The target is a bacterial SCP2 domain-containing protein.

Target sequence: MAVFADAEEVYRYLAGIFRRGLENEDLANRLAGSGVVLRIHYTDPDAVVTVDMPKKVIETGADSGVTPNVELFMSADTGNKFWLGKVNLTMAMAKGTVRAKGPVTKLIKLIPQAKNLFPEYRAILEADKRHDLLDV

Starting minibinder: GEERRRIRRAAQEIREEAEEILDGLEKANLSDEDRREFRMIIRYIFERATRIIREVSEDDEEDIEALREMVERLKQILEILRALLEEYAQ

The two are predicted to dock like this:
């Protein structure tokens, strides 16, 4: 039971953390400067999150009209663990638990700044009493 | 077969490239933590490539496709590591 119950939960937390990041103007501008338009394809459950960093827009669902330049493929459980700081993205790609398409190096260079959101993600889960997602 | 030899050769090249990247890692301007993380990933790649070399001794076409996919994945990660280290070497 340590997994998301449905796509709505995935969007609440795994899209939500990007929304929290965009609320920080300095972070949002640094993300926008990267030029990355990220689409993450989650499984278990199926869900799609698109983060258009230049436009500072987040879309959920497979029918987004935005064209990504970087795509990631992973389980939602892996997505949760990343924001808890338990997954190194490059190692996960080497192991095959994350697959990537496009110039993923541009995304990886943003990770040091994304680490600023790790405490925020944990705080969100704590506020919602989601110990099932925290204790993974 | 010829495909097995291609996979073995590719895995050997992956190991050689991993060693080159490791040498560059020691010269890079990195924090101790970042250097440790890169080392772990490089060692993982080396060990997986070594395993691929051993596994191509088996005659199983289903294993060949899995091995080919793994070789391509490891190559992708090496490219990422090289690109990151070039940035830090400046």
């Amino acid at each position: 039971m340590a997994v998301f119950a449905d796509a709505e939960e995935v969007y609440r937390y795994l899209a939500g953390i990007f929304r929290r990041g965009l609320e920080n103007e300095d972070l949002a501008n640094r993300l926008a400067g990267s030029g990355v338009v990220l689409r993450i394809h989650y499984t278990d459950p199926d869900a799609v999150v698109t983060v258009d960093m230049p436009k500072k827009v987040i879309e959920t669902g497979a029918d987004s009209g935005v064209t990504p330049n970087v795509e990631l493929f992973m389980s939602a459980d892996t997505g949760n663990k990343f924001w808890l700081g338990k997954v190194n993205l490059t190692m996960a790609m080497a192991k095959g638990t994350v697959r990537a398409k496009g110039p993923v190096t541009k995304l990886i260079k943003l990770i040091p700044q994304a680490k600023n959101l790790f405490p925020e993600y944990r705080a969100i889960l704590e506020a919602d009493k989601r110990h099932d997602l925290l204790d993974v | 077969g010829e495909e097995r030899r291609r996979i073995r050769r590719a895995a050997q090249e992956i190991r050689e490239e991993a060693e080159e990247i490791l040498d560059g890692l020691e010269k890079a301007n990195l924090s101790d933590e970042d250097r440790r993380e890169f080392r772990m990933i490089i060692r993982y790649i080396f060990e997986r490539a070594t395993r691929i070399i051993r596994e191509v001794s088996e005659d199983d076409e289903e294993d060949i496709e899995a091995l080919r996919e793994m070789v391509e994945r490891l190559k992708q990660i090496l490219e990422i590591l090289r690109a990151l280290l070039e940035e830090y070497a400046q």

All structures and binding outcomes described here are computed predictions, and none has been measured in an assay.

What does Y44→T do to the starting binder? Y44 sits on the binder's second helix and rests against the target's M91, A94 and K95.

Result: Predicted binding is much weaker. T44 makes no lasting contact, the binder shifts, and its R73 comes away from the target's M93, A94 and G96. Threonine is probably too short to cover the surface that the tyrosine ring spans.

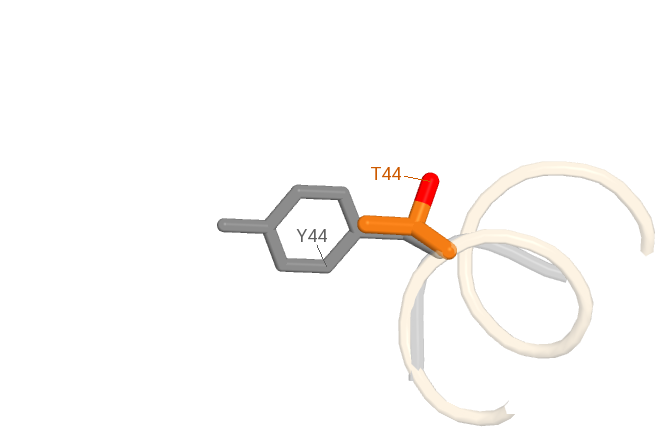
Y44→T, with the old binder laid onto the new pose, the old side chain in gray and the new one in orange; target residues, blue in close-ups, are too distant to appear here. Only one of the repeated predictions is pictured each time, with dashes for its possible hydrogen bonds; a bond that most other predictions lack is treated as absent in the text.

How does the pair Y44→T/Q76→F fare? Along with the tyrosine, it replaces Q76 on the binder's third helix, which grazes the target's M93 and A100.

Result: This design is a far poorer predicted binder than the starting one. F76 settles against target V104, but T44 only brushes target A94, and again the binder moves and its R73 loses hold. The new ring apparently cannot make up for the missing one.

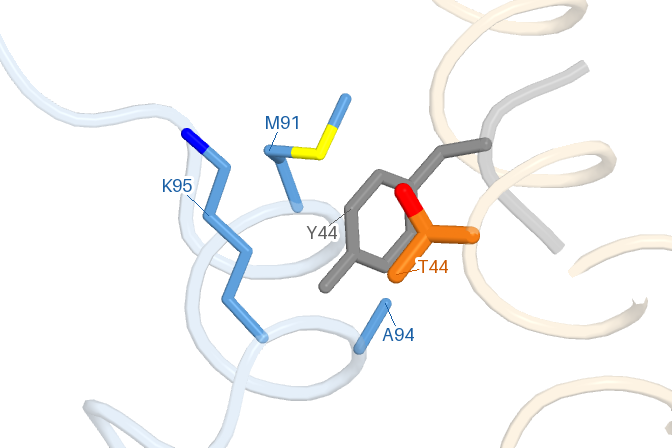
Y44→T beside target residues M91, A94 and K95.

What happens with R73→L/L84→A? Both positions are on the third helix, where R73 lies against the target's M93, A94 and G96, and L84 against its I108 and K109.

Result: Predicted affinity falls sharply. The binder can no longer be placed reliably on the target, so there are no new contacts to read, and the effects of the two substitutions cannot be separated.

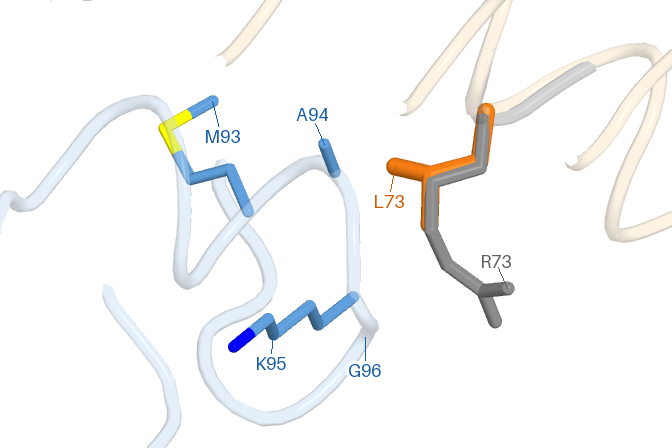
R73→L, with the variant laid onto the earlier pose, near target residues M93, A94, K95 and G96.

What is the effect of E87→A? Near the end of the third helix, E87 leans on the target's K109 and forms a salt bridge with it.

Result: The modelled interaction gets weaker. Alanine scarcely reaches the lysine and has no negative charge to pair with it, so the lost salt bridge is the likely cost.

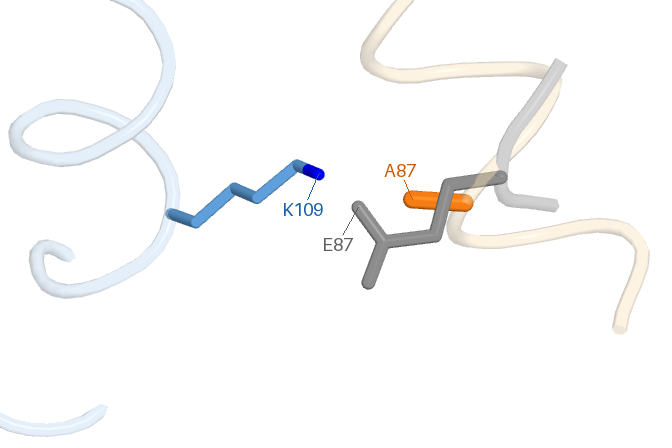
E87→A next to target residue K109.

How does the binder respond to Y44→D? This puts a short, acidic side chain where the ring covers the target's M91, A94 and K95.

Result: The substitution is predicted to impair binding severely. D44 finds no stable partner, and the binder slides into a different position. Its E37 now pairs with target K95, F38 meets target M91, and I41 trades target T90 for A94, while R73 leaves target M93 and A94. A carboxylate is costly to strip of water and probably suits this largely nonpolar patch badly.

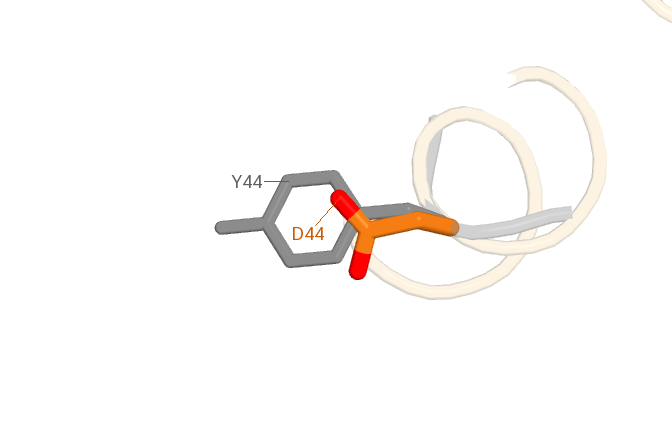
Y44→D, with the old binder laid onto the new pose and no target residue near enough to draw.

What comes of E37→V/R73→H? On the second helix, E37 hydrogen-bonds to the target's N88, while R73 on the third contacts the target's M93, A94 and G96.

Result: Predicted binding is far weaker, and no dependable arrangement of the complex emerges. A valine side chain cannot make the glutamate's hydrogen bond, which may contribute, but this design does not isolate either substitution.

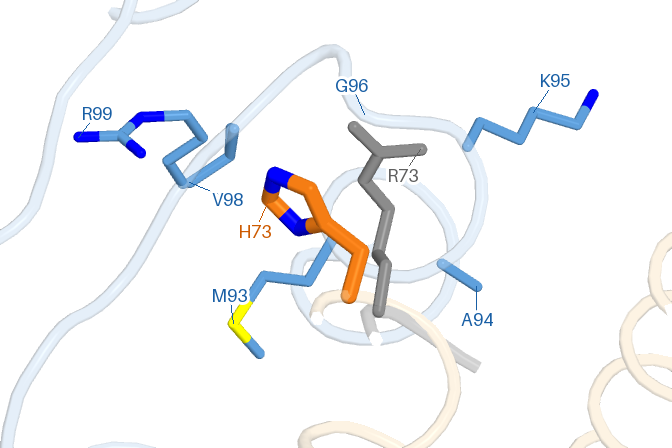
R73→H among target residues M93, A94, K95, G96, V98 and R99.

What does Q76→Y change? The binder's glutamine makes only glancing contact with the target's M93 and A100.

Result: Predicted affinity is about the same, and the substitution is not kept. Y76 merely skims the target's A100, G102 and V104. Elsewhere, binder E33 gains a salt bridge to target K115, and binder I80 exchanges target I108 for T105. The ring seems to bury too little surface to matter.

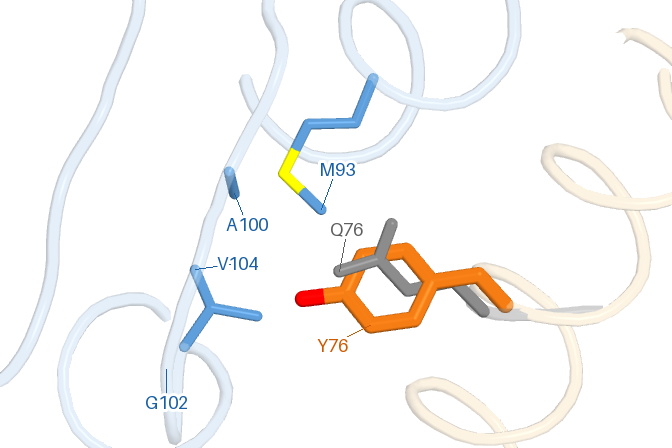
Q76→Y with target residues M93, A100, G102 and V104.

How does I77→F play out? I77 extends from the third helix onto the target's M93 and A94.

Result: The design is a poorer predicted binder. F77 keeps those contacts and also reaches target T90, but binder R73 loses target M93 and A94, and binder I80 loses target I108. The bulkier ring may prop the helix away from the surface at its neighbours' expense.

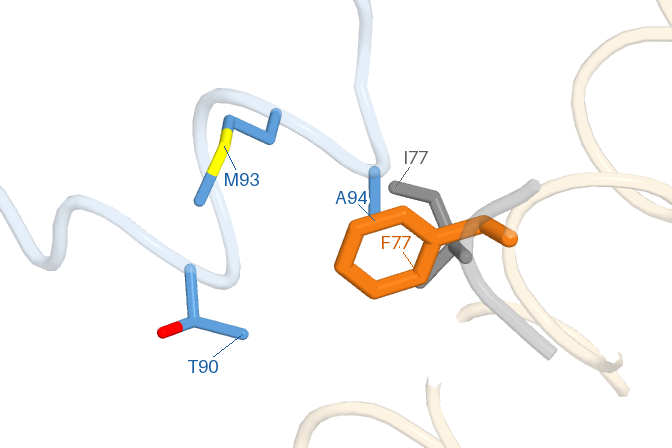
I77→F against target residues T90, M93 and A94.

What about A83→V/L84→K? Of these third-helix neighbours, A83 just reaches the target's T105, and L84 rests on its I108 and K109.

Result: The modelled interaction gets much weaker. V83 sits more fully on target T105, while K84 keeps target I108 but loses K109. Replacing a nonpolar side chain with a positive one beside the target's lysine is a plausible cause, although the valine may share the blame.

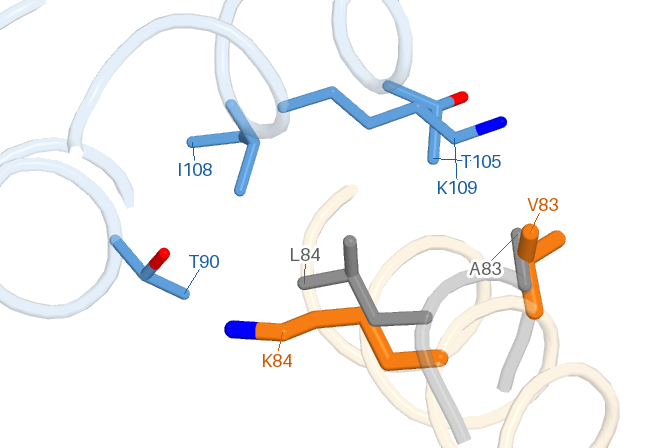
L84→K and A83→V with target residues T90, T105, I108 and K109.

What does Y44→M do? Methionine offers a flexible, nonpolar side chain in place of the ring that lies across the target's M91, A94 and K95.

Result: Predicted affinity falls steeply, and the binder's placement becomes uncertain. Taken with threonine and aspartate, this suggests that nonpolar character alone is not enough and that the position needs tyrosine's broad, rigid shape.

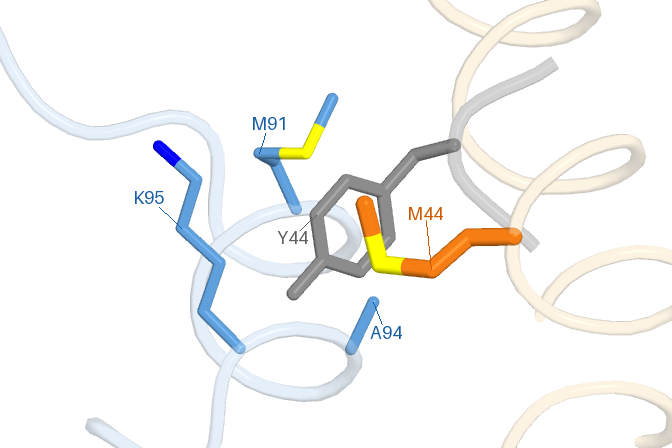
Y44→M near target residues M91, A94 and K95.

How does M70→A/L74→M compare with the starting binder? Both lie on the third helix, where M70 has no regular contact with the target and L74 lightly touches target A94.

Result: Predicted binding is stronger, and this design becomes the parent sequence. The new side chains engage the target no more than the old ones. Instead, binder E33 gains a salt bridge to target K115, and binder R73 a hydrogen bond to the backbone of target A94. Meanwhile, the binder's I80 and L84 lose target I108, and its E87 no longer nestles against target K109. The helices may settle a little differently, but neither substitution can be credited alone.

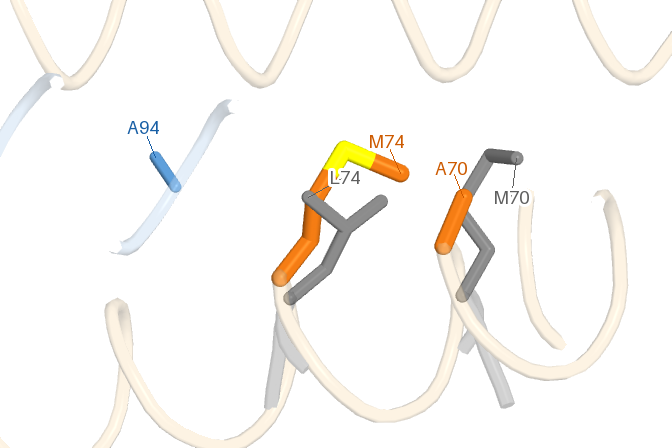
L74→M and M70→A with target residue A94.

What does I64→L do to this parent sequence? I64 lies early in the third helix and makes no sustained contact with the target.

Result: The modelled interaction is essentially unchanged, so the parent sequence stays. L64 also remains off the interface, which fits a neutral exchange of similar nonpolar side chains.

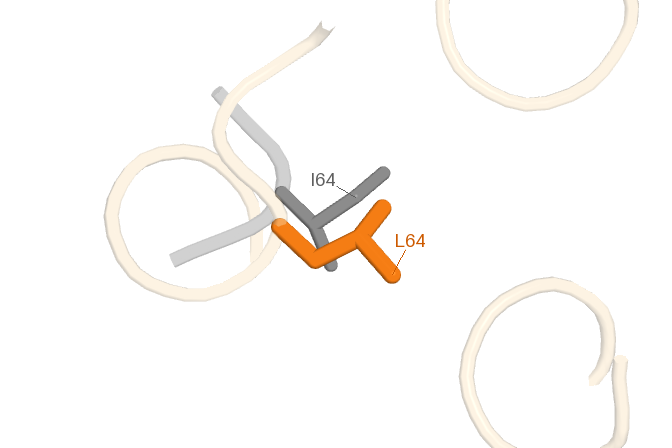
I64→L, with no target residue close enough to show.

And what of L85→A? L85 is near the far end of the same helix, also without a consistent partner on the target.

Result: The substitution is predicted to improve binding and joins the parent sequence. A85 does not engage the target, but binder I80 regains target I108. Any benefit is presumably indirect, perhaps through how the helices fit together; the contacts do not settle the cause.

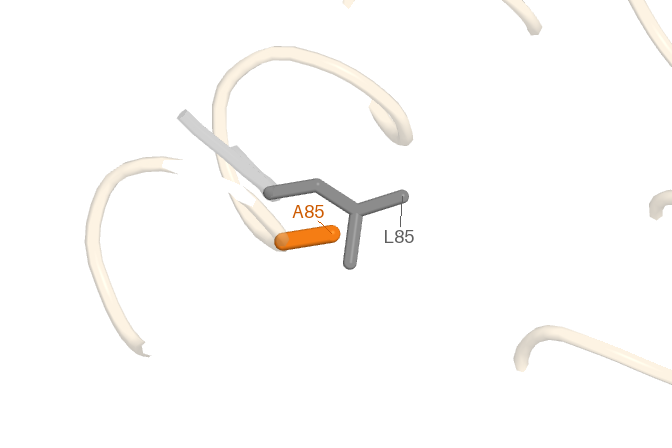
L85→A, with no target residue within drawing range.

What follows from I77→L? The isoleucine sits on the target's M93 and A94, and leucine has the same size with different branching.

Result: Predicted binding is much weaker than for the parent sequence. L77 touches the same residues, yet binder I45 loses target A94, and binder R73 loses target M93 and A94. Leucine, like phenylalanine, branches farther from the backbone than isoleucine does, and bulk there may keep neighbouring side chains from closing in.

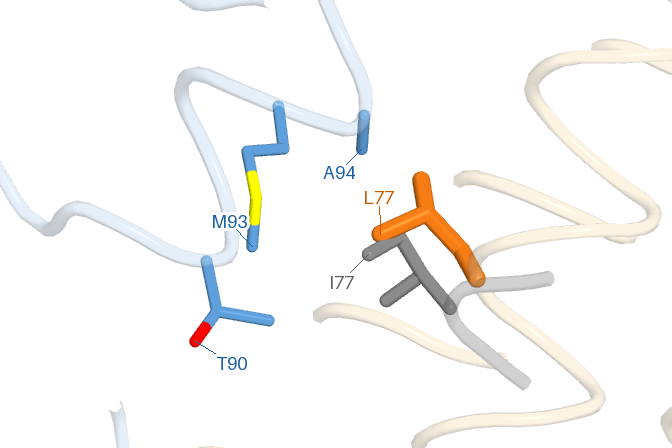
I77→L facing target residues T90, M93 and A94.

Where does I77→V/A83→E lead? In the parent sequence, I77 contacts the target's M93 and A94, while A83 has no persistent contact.

Result: Predicted affinity rises, and both substitutions pass into the parent sequence. V77 keeps the isoleucine's partners, and E83 hydrogen-bonds to target T105. The binder's Q76 and I80 close onto target M93 as its R73 leaves that residue, and Q76 also hydrogen-bonds to the backbone of target A100. Valine retains isoleucine's branching with less bulk and may let the helix sit closer, though its share cannot be separated from the glutamate's.

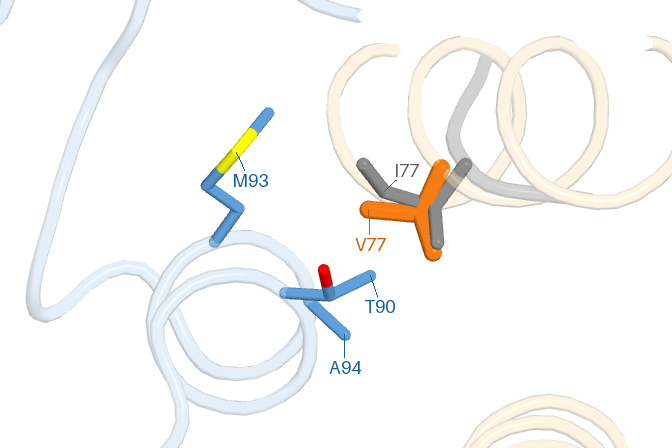
I77→V facing target residues T90, M93 and A94.

How does A10→K/R73→A fare? A10 is on the first helix, off the interface, and R73 now lies against the target's K95 and G96.

Result: Predicted binding holds about level, and the pair is not carried forward. K10 makes no lasting contact, and A73 only grazes target M93. The arginine's contacts appear to be worth little here, unless the lysine offsets their loss.

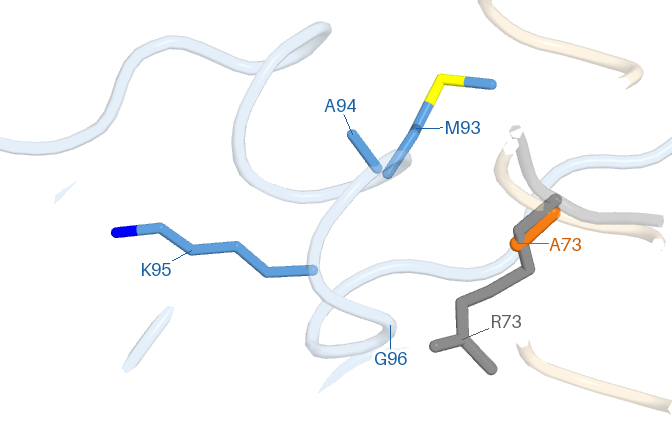
R73→A with target residues M93, A94, K95 and G96.

What happens with R4→P? R4 sits near the beginning of the first helix and has no regular target partner.

Result: Predicted affinity hardly moves, and the parent sequence is retained. P4 stays off the target too, though binder E33 loses its salt bridge to target K115, suggesting that this pairing adds little. Proline is often tolerated in a helix's first turn, which may explain the mild response.

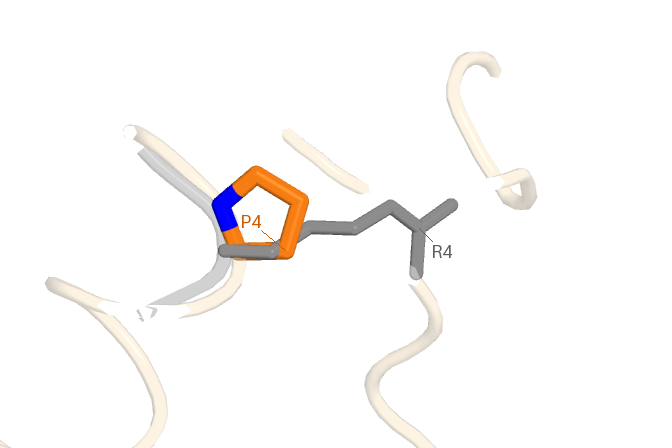
R4→P, with no target residue near enough to appear.

What does R73→A do by itself? It removes the long side chain resting on the target's K95 and G96, this time leaving the first helix alone.

Result: The modelled interaction is about as strong as before, and the substitution is not adopted. A73 again just brushes target M93. The arginine therefore seems dispensable in this parent sequence. The earlier double substitutions at this position may owe their losses to the accompanying changes, to leucine or histidine in particular, or to the different background.

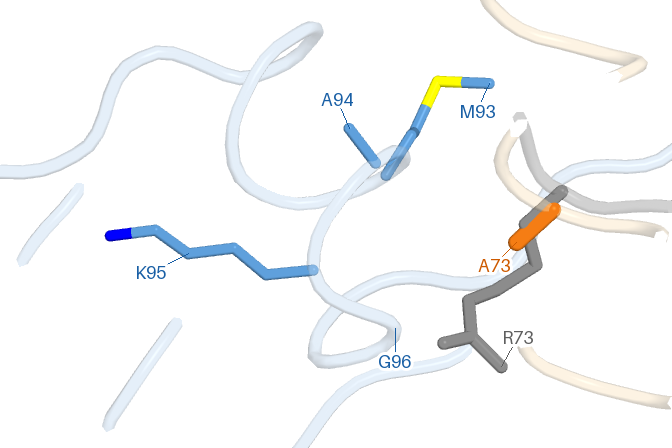
R73→A near target residues M93, A94, K95 and G96.

The best design overall carries M70→A/L74→M/I77→V/A83→E/L85→A. It is a far better predicted binder than the starting sequence, and its interface is modelled with confidence.

Final sequence: GEERRRIRRAAQEIREEAEEILDGLEKANLSDEDRREFRMIIRYIFERATRIIREVSEDDEEDIEALREAVERMKQVLEILRELAEEYAQ

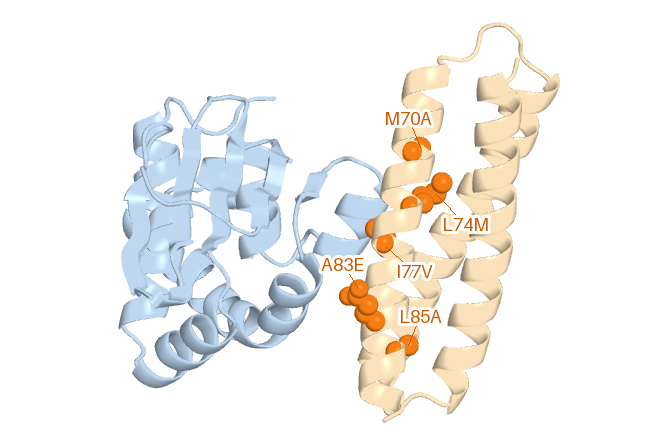
The whole final complex, with the target in pale blue, the binder in pale orange and the side chains that differ from the start as orange spheres.

Against this target, the predictions favor a closely fitting nonpolar centre supplied by the binder's second and third helices. The clearest preference is for tyrosine at binder position 44, spread over the target's M91, A94 and K95. Beside it, binder I41 covers target T90 and M91, and I45 meets target A94. Position 77 appears to need a compact side chain branched next to the backbone, valine or isoleucine, against target M93 and A94. Binder I80 continues the nonpolar strip over target M93 and V104, and L84 carries it on to target T105 and K109.

Around that centre, the predictions favor matched polar partners. The best supported is binder E87, whose charge complements target K109. The best design also has hydrogen bonds from E37 to target N88, from E83 to target T105 and from Q76 to the backbone of target A100, although their separate worth is untested. Positions with little or no target contact count too: alanine at binder position 85 and the A70/M74 pair both raise predicted affinity, whereas R73 can give way to alanine in the best design with little effect.

The predictions argue against small, acidic or flexible replacements for binder Y44, against leucine or phenylalanine at position 77, and against removing the acid at position 87. More tentatively, since the evidence comes from paired substitutions, they also discourage shrinking binder L84, giving it a positive charge beside target K109, or replacing binder E37 with a nonpolar residue.